Target, a Uma2 family endonuclease from Hymenobacter (possibly a single domain): MSDSNAGFTLANGAVRSPDASWVSAGRWNALTAAQQDKFAQVCPEFVVEMRSKTDSLRVLPEKMKEYRQNGALLGWLLSCDDERAYIFRAGQEGYETLEGFNRELAGEAVLPGLRVDLRKLR

Starting binder, a nanobody: QVQLQESGGGLVQAGGSLRLSCAVSGSTGFYIATDWYRQAPGKQRELVASLYILQRTGYADSVKGRFTITRDNAKNTVYLQMNSLKPEDTAVYYCHAAFLNVGDRLSMGSYWGQGTQVTVSS

A model of the two together, with the target as the first chain:
């Protein structure tokens, strides 16, 4: 269950609307109908945030760490102007930095078989 | 544009079997998941089965062991095999697909079919 404009209420109470997200059947079905209403009381397993020139460089990495702390398994922070990708993974405190969009990103164990060609974001 | 067409619904005796099909056309993105939902009269829509990339599957507890979701890649079709049907499985079944679209920015697309009626008589 996912939608590019979906909003979520995380366990810490924050309301977030990632640029892309994916919620498993397990997490979605664990909610009551009221909890599924806008803004659903669940953290997606997979989240993507796209940095624009107007976004704070400090705010987005902290938002990604917040998703992870609240249950996200995989997060991508994509800075198209800089051609940098930051990969946030459950079980890690830091993040991986990838330079250059002449590459693909993988959905890993969360979305097996997903490969996204970053050259298409240039 | 992505389009989903369900088929295979109908009337069946309790204990019987039925196979639903969801034909997917018009995709230009990457498949994330294809799901089956159902909505019985007077009840909320519920997620029944999910098929993720590389044939990972998820099922609602109420259908585990009785329903199987599969994909025929050659036909771009996802199937829901429903065995040992019970009157409580009576519902309109909807196919849903989530795609990750790559363009000027990443976005998650959410697409629904029109629904197909399944009626299980006692």
């Amino acid at each position: 269950m996912s939608d590019s404009n979906a909003g979520f209420t995380l366990a810490n109470g924050a309301v977030r609307s990632p640029d892309a997200s994916w919620v498993s059947a397990g997490r979605w079905n664990a909610l009551t109908a009221a909890q599924q209403d806008k803004f659903a009381q669940v953290c997606p397993e997979f989240v993507v945030e796209m940095r624009s020139k107007t976004d704070s460089l400090r705010v987005l990495p902290e938002k990604m760490k917040e998703y992870r702390q609240n249950g996200a398994l995989l997060g991508w922070l994509l800075s198209c102007d800089d051609e940098r990708a930051y990969i946030f993974r459950a079980g890690q405190e830091g993040y991986e930095t990838l330079e250059g969009f002449n590459r693909e990103l993988a959905g890993e164990a969360v979305l097996p078989g997903l490969r996204v060609d970053l050259r298409k974001l240039r | 544009q992505v389009q989903l067409q369900e088929s295979g619904g109908g009337l069946v005796q309790a204990g019987g079997s039925l196979r639903l099909s969801c034909a997917v056309s018009g995709s230009t993105g990457f498949y994330i998941a294809t799901d089956w939902y159902r909505q019985a009269p007077g009840k909320q829509r519920e997620l029944v089965a999910s098929l993720y990339i590389l044939q990972r599957t998820g099922y609602a507890d109420s259908v585990k062991g009785r329903f199987t979701i599969t994909r025929d890649n050659a036909k771009n079709t996802v199937y829901l095999q429903m065995n040992s049907l019970k009157p409580e499985d009576t519902a309109v079944y909807y196919c849903h697909a989530a795609f990750l679209n790559v363009g000027d920015r990443l976005s998650m697309g959410s697409y629904w079919g029109q629904g197909t009626q399944v009626t299980v008589s006692s």

The starting site comprised the target's strand residue W22, its L111–L114 loop, a hydrophobic patch around M50, W76 and L121, helical A25 and N29, and the N-terminus. Numbering is sequential along each chain and follows no antibody scheme. All structures and binding outcomes were predicted by computation, and none was measured. Each round edited the best design so far, the incumbent.

Round 1 tested I32->F/V102->D. Binder I32 (CDR1) had rested on target W22, L111 and L114, and V102 (CDR3) on target K120. Carrying both edits, the binder was predicted to attach less firmly, and they were dropped. No reliable pose emerged. The ring may have crowded its site, or aspartate may have replaced valine's nonpolar contact poorly.

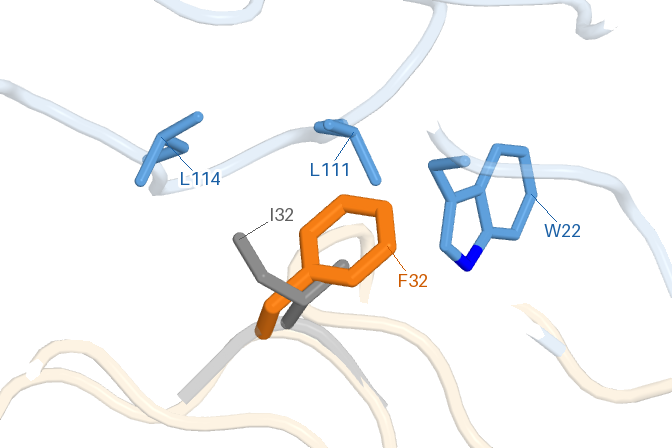
I32->F overlaid on the earlier pose near target W22, L111 and L114, with the old side chain gray, the new one orange and target residues blue. These views use one predicted model apiece and draw its polar contacts as dashes; the text follows the consensus of the predictions, so the two can differ.

Round 2 introduced A33->N/G109->D. Binder A33 (CDR1) had only grazed target W22, and G109 (CDR3) had no lasting contact. For this variant, binding was expected to be far stronger, and it became the incumbent. N33 hydrogen-bonded to target W22, D109 brushed target S4, and binder M108 reached target F46. The hydrogen bond was a plausible cause, although the edits were not separated.

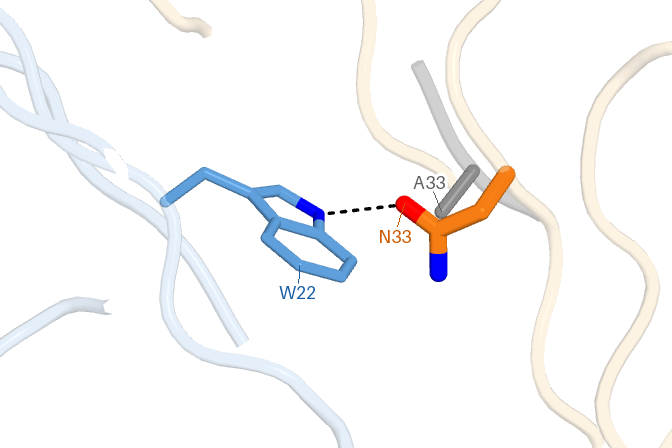
A33->N beside target W22.

Round 3 combined L54->N/D104->G. Binder L54 (CDR2) had lain against target P112 and G113, while D104 (CDR3) skimmed target L121. With these edits, predicted affinity fell, and the incumbent stayed. G104 made a backbone hydrogen bond with target K120, but N54 kept only P112. Binder R56 lost target P112, and M108 lost target S21 and W22. The lost packing may have outweighed the new bond.

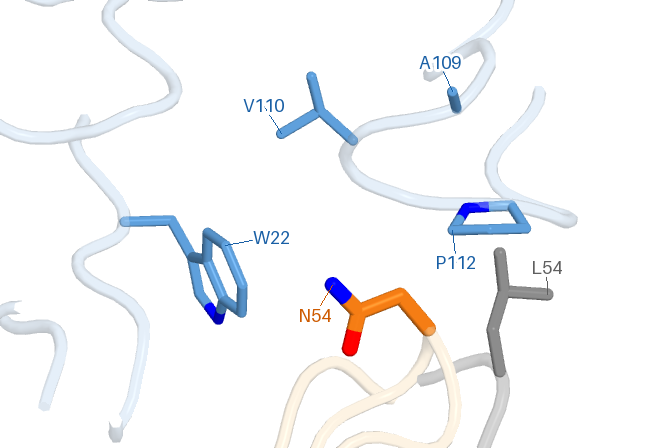
L54->N near target W22, V110 and P112, with the old binder overlaid on the new pose.

Round 4 tried Y52->S/V102->I. Binder Y52 (CDR2) had leaned on target W22, and V102 on target K120 and L121. The prediction was a steep decline in affinity, and neither edit was kept. The complex could not be modelled with confidence. Serine is probably too small to cover the tryptophan, though the larger side chain at 102 could also have interfered.

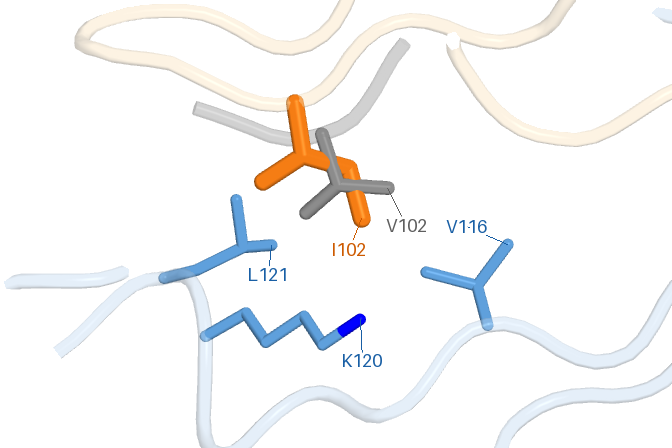
V102->I near target V116, K120 and L121.

Round 5 made I53->L/L100->I. Binder I53 (CDR2) had covered target P112, G113 and L114, and L100 (CDR3) also met L114. Carrying this pair, the binder was predicted to hold far less firmly, and the pair was discarded. No dependable pose was found. Both edits only moved a branch point, suggesting that shape mattered at one or both positions.

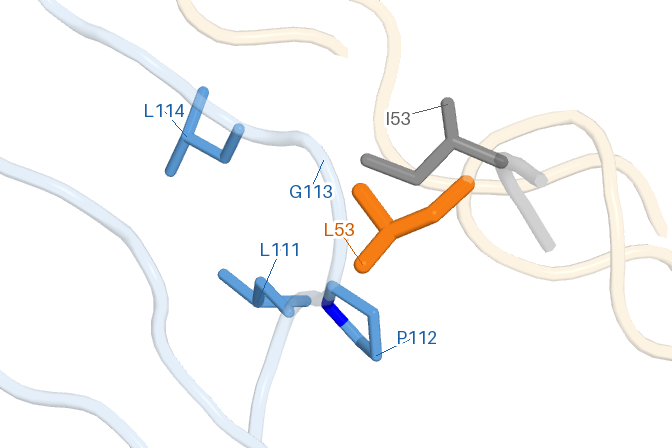
I53->L overlaid on the earlier pose at target L111–L114.

Round 6 tested L54->F/L100->Y/S107->N/S110->L. Binder L54 and L100 had both contacted the target's P112–L114 stretch. In CDR3, S107 had grazed target S4 and A20, and S110 had hydrogen-bonded to the target S2 backbone. Binding was expected to be much weaker than the incumbent's, and the variant was set aside. The pose changed: F54 occupied the patch around target V48, W76 and L121, Y100 lay along the loop and hydrogen-bonded to the P112 backbone, and N107 and L110 had no stable partners. The aromatic rings may have favored this arrangement at the original's expense.

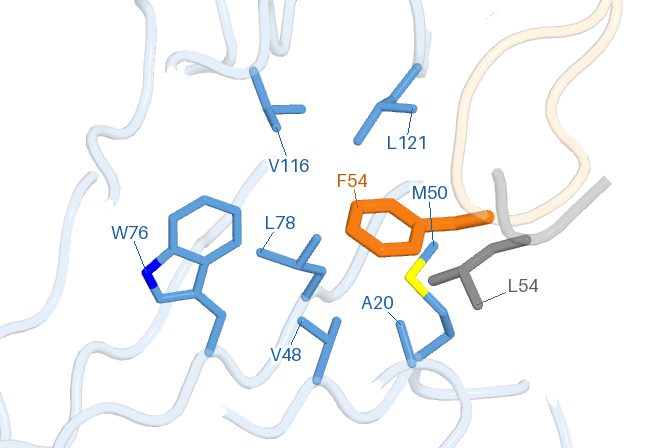
L54->F near target V48, M50, W76, L78 and L121, with the old binder overlaid on the new pose.

Round 7 introduced D35->E/G103->Q/L106->G/S110->A. Binder D35 (CDR1) had lightly touched target A25, and G103 (CDR3) target K120 and L121. L106 (CDR3) had sat among target V48, W76, L78 and L121, and S110 had bonded to the target S2 backbone. With these edits, computed affinity dropped sharply, and none was retained. The pose was unresolved. Emptying the hydrophobic patch was a likely cost, but was not tested alone.

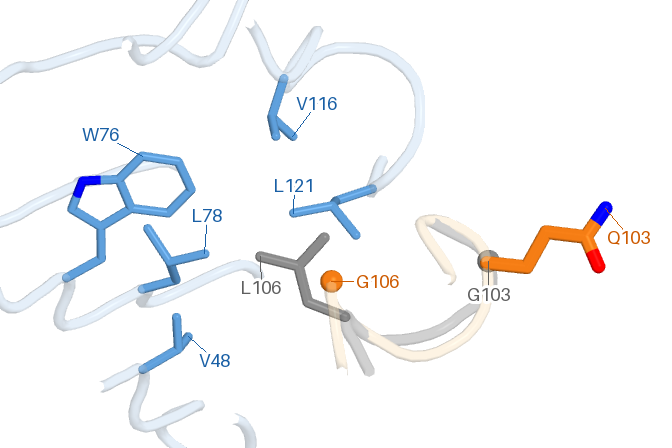
L106->G/G103->Q overlaid on the earlier pose near target V48, W76, L78 and L121.

Round 8 paired N33->P/R56->K. Binder N33 had supplied the hydrogen bond to target W22, and R56 (CDR2) had rested on target P112. Predicted affinity showed a large decline, leaving the incumbent in place. No credible pose was obtained. Proline lacks asparagine's side-chain amide and constrains the backbone, which could explain this, although lysine may have contributed.

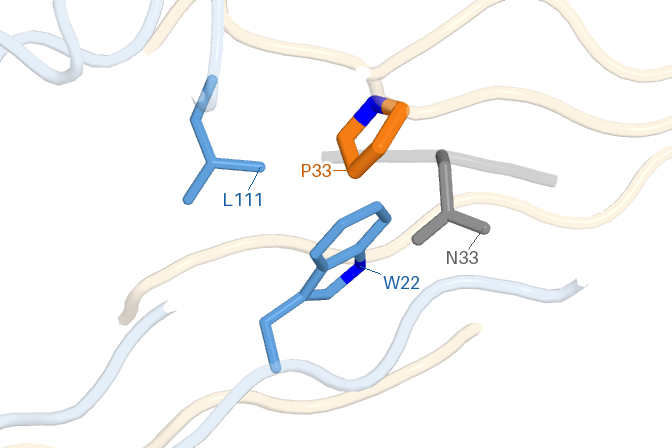
N33->P near target W22 and L111.

Round 9 tested L106->I alone, where the binder's leucine had contacted target V48, W76, L78 and L121. Carrying this edit, the binder was predicted to attach more firmly, and the variant became the incumbent. I106 exchanged W76 for target M50 while keeping the other partners, and binder I32 gained target L111. Isoleucine's branching, closer to the backbone, presumably fitted the patch better.

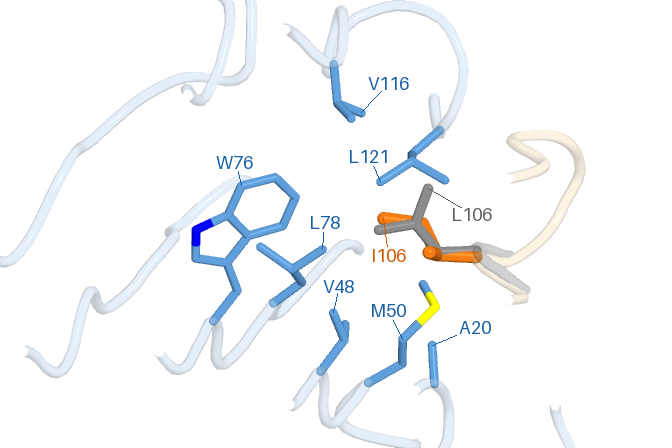
L106->I among target V48, M50, W76, L78 and L121.

Round 10 combined I32->R/Y52->E/I53->Y/G103->A. Binder I32 had contacted target W22, L111 and L114, Y52 target W22, and I53 the target's L111–L114 loop. G103 had skimmed target K120 and L121. For this variant, much weaker binding was expected, and it was dropped. The model settled on no trustworthy pose. Charges against a largely nonpolar surface were probably unfavorable, as the added bulk at 53 may have been.

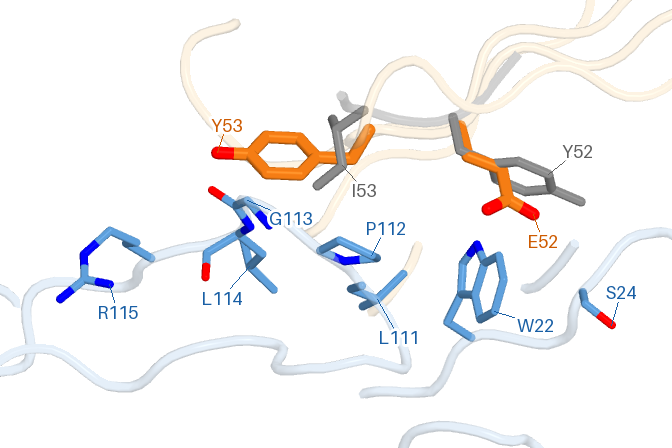
I53->Y/Y52->E overlaid on the earlier pose near target W22 and L111–L114.

Round 11 tried M108->V. Binder M108 (CDR3) had lain on target S21, W22 and F46, with a backbone hydrogen bond to target S4. With valine, predicted affinity held about steady, and the incumbent was retained. V108 kept only S21 and W22, but binder L100 picked up target F46, and framework Y37 met target N29. These gains may have offset the losses.

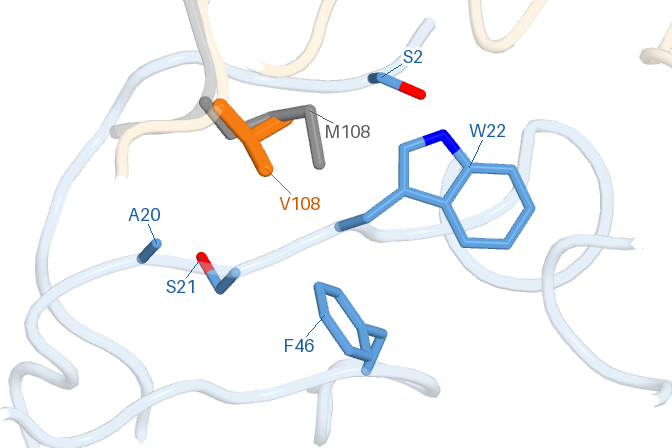
M108->V near target S21, W22 and F46.

Round 12 made Y52->L/A98->V. Binder Y52 had rested on target W22, while A98 (CDR3) had no consistent partner. The prediction was an improvement in affinity, and both edits were carried forward. L52 stayed on W22, and V98 grazed it. Binder R56 hydrogen-bonded to the target A109 backbone and L100 reached target V116, while I32 lost target L111 and I106 lost target L78. Aliphatic side chains may have fitted better around the tryptophan, but neither edit could be credited alone.

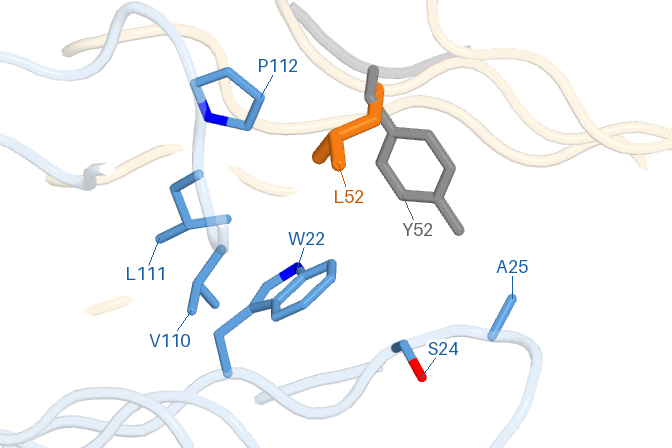
Y52->L near target W22, A25 and P112.

Round 13 tested I32->L/L54->N/G103->S/M108->V. Binder I32 had contacted target W22 and L114, L54 target P112 and G113, and G103, faintly, target K120 and L121. M108 had met target S21, W22 and F46 and hydrogen-bonded to target S4. Carrying all four, the binder was predicted to attach more firmly, and it became the incumbent. L32 added target L111, S103 remained peripheral, N54 had no steady contact, and V108 kept only S21. Binder R56 lost its bond to target A109. Better packing at 32 was possible, but with so much lost, the contacts did not explain the gain.

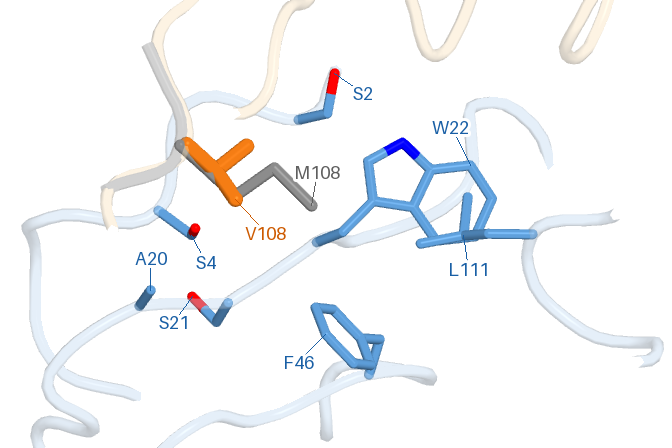
M108->V near target S4, S21, W22 and F46.

Round 14 introduced N33->T/D104->G. Binder N33 had hydrogen-bonded to target W22, and D104 had brushed target M50 and L121. Binding was expected to be far weaker, and the variant was rejected. T33 touched W22 without the hydrogen bond, and binder framework L47 lost target N29. G104 again bonded to the target K120 backbone, apparently without making up for these losses.

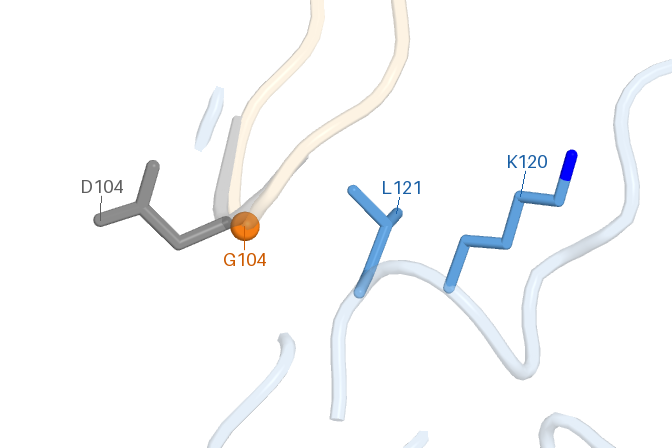
D104->G near target K120 and L121.

Round 15 paired Y31->L/T57->S, in the binder's CDR1 and CDR2, where neither residue had maintained contact with the target. With these edits, predicted affinity was essentially unchanged, and the incumbent stood. The replacements also stayed clear of the target, which probably accounted for the tolerance.

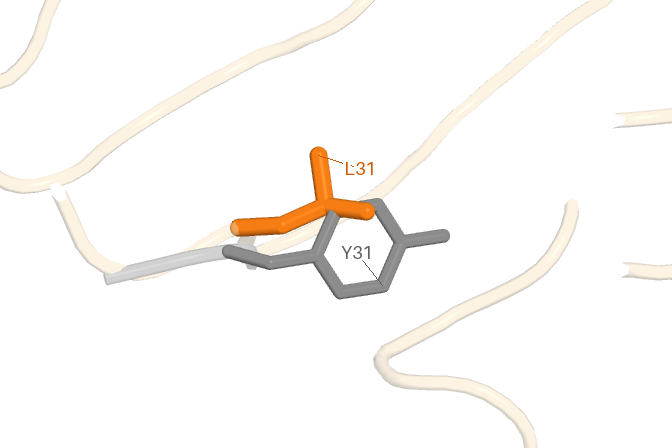
Y31->L, with no target residue close enough to draw.

Round 16 tested N33->T alone, replacing the binder asparagine bonded to target W22. Predicted affinity declined steeply, and the edit was not kept. T33 again made only a packing contact with W22, while binder I53 gained target L114. This isolated position 33 and suggested that threonine's shorter side chain could not reproduce an important hydrogen bond.

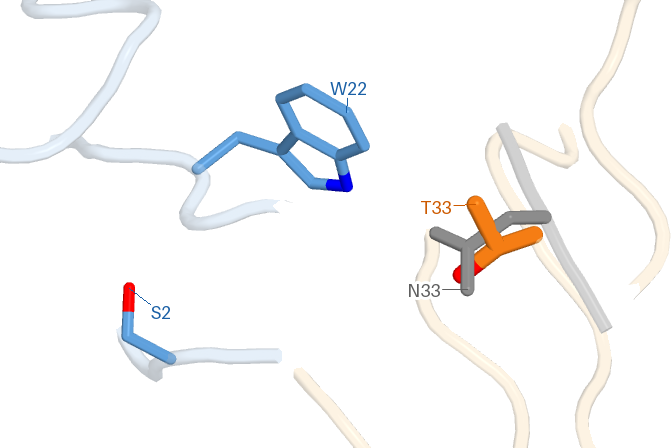
N33->T near target S2 and W22.

Round 17 combined F30->S/N33->T. Binder F30 (CDR1) had covered target G113 and L114, and N33 had bonded to target W22. Carrying both, the binder was predicted to attach far less firmly, and they were discarded. S30 only skimmed target L114 and R115, T33 again lacked the hydrogen bond, and binder Y37 and L47 lost target N29. Because N33->T alone caused a large predicted loss, the cost of F30->S remained uncertain.

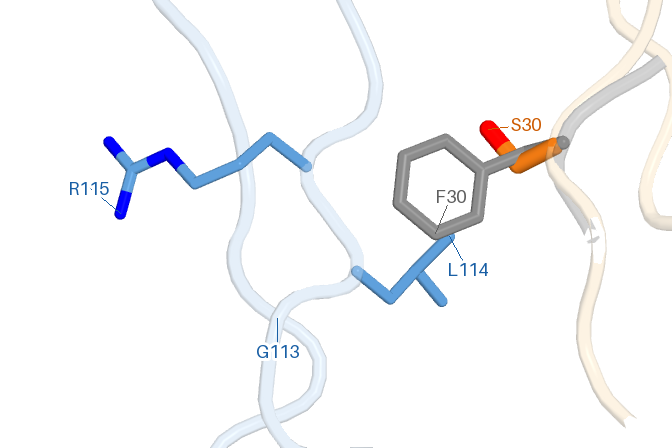
F30->S near target G113, L114 and R115.

The best design came from round 13 and carried I32->L/A33->N/Y52->L/L54->N/A98->V/G103->S/L106->I/M108->V/G109->D. Its interface was modelled with confidence, and it was predicted to bind far better than the start.

Final sequence: QVQLQESGGGLVQAGGSLRLSCAVSGSTGFYLNTDWYRQAPGKQRELVASLLINQRTGYADSVKGRFTITRDNAKNTVYLQMNSLKPEDTAVYYCHAVFLNVSDRISVDSYWGQGTQVTVSS

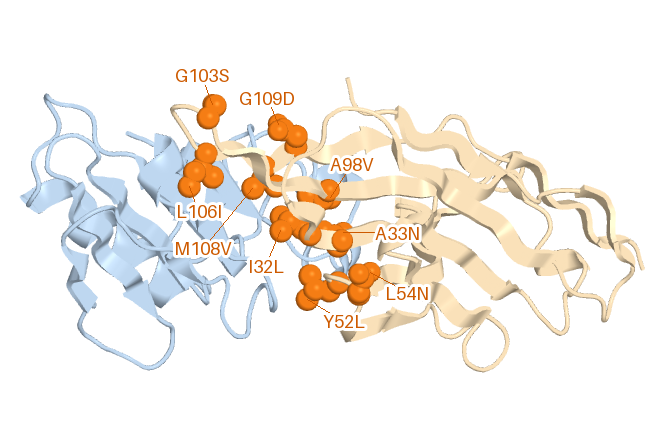
The final complex, with the target pale blue, the binder pale orange and side chains that differ from the start as orange spheres.

Overall, the predictions favored a mostly hydrophobic interface with a well-placed hydrogen bond to target W22. The clearest preferences were asparagine at binder position 33 for that bond and isoleucine at 106 for the patch around target V48, W76 and L121. Less directly, they supported leucines at binder positions 32 and 52 around target W22, nonpolar F30, I53 and L100 along the target's L111–V116 stretch, and V102 against target K120 and L121. Binder framework Y37 and L47 held the target helix at A25 and N29, while positions 31, 57 and 108 tolerated the edits tried.

The predictions argued most directly against threonine at binder position 33. They also disfavored proline there, charges at 32, 52 or 102, serine at 52, glycine at 106, and new aromatic rings at 32, 53, 54 or 100, although each was tested only alongside other edits.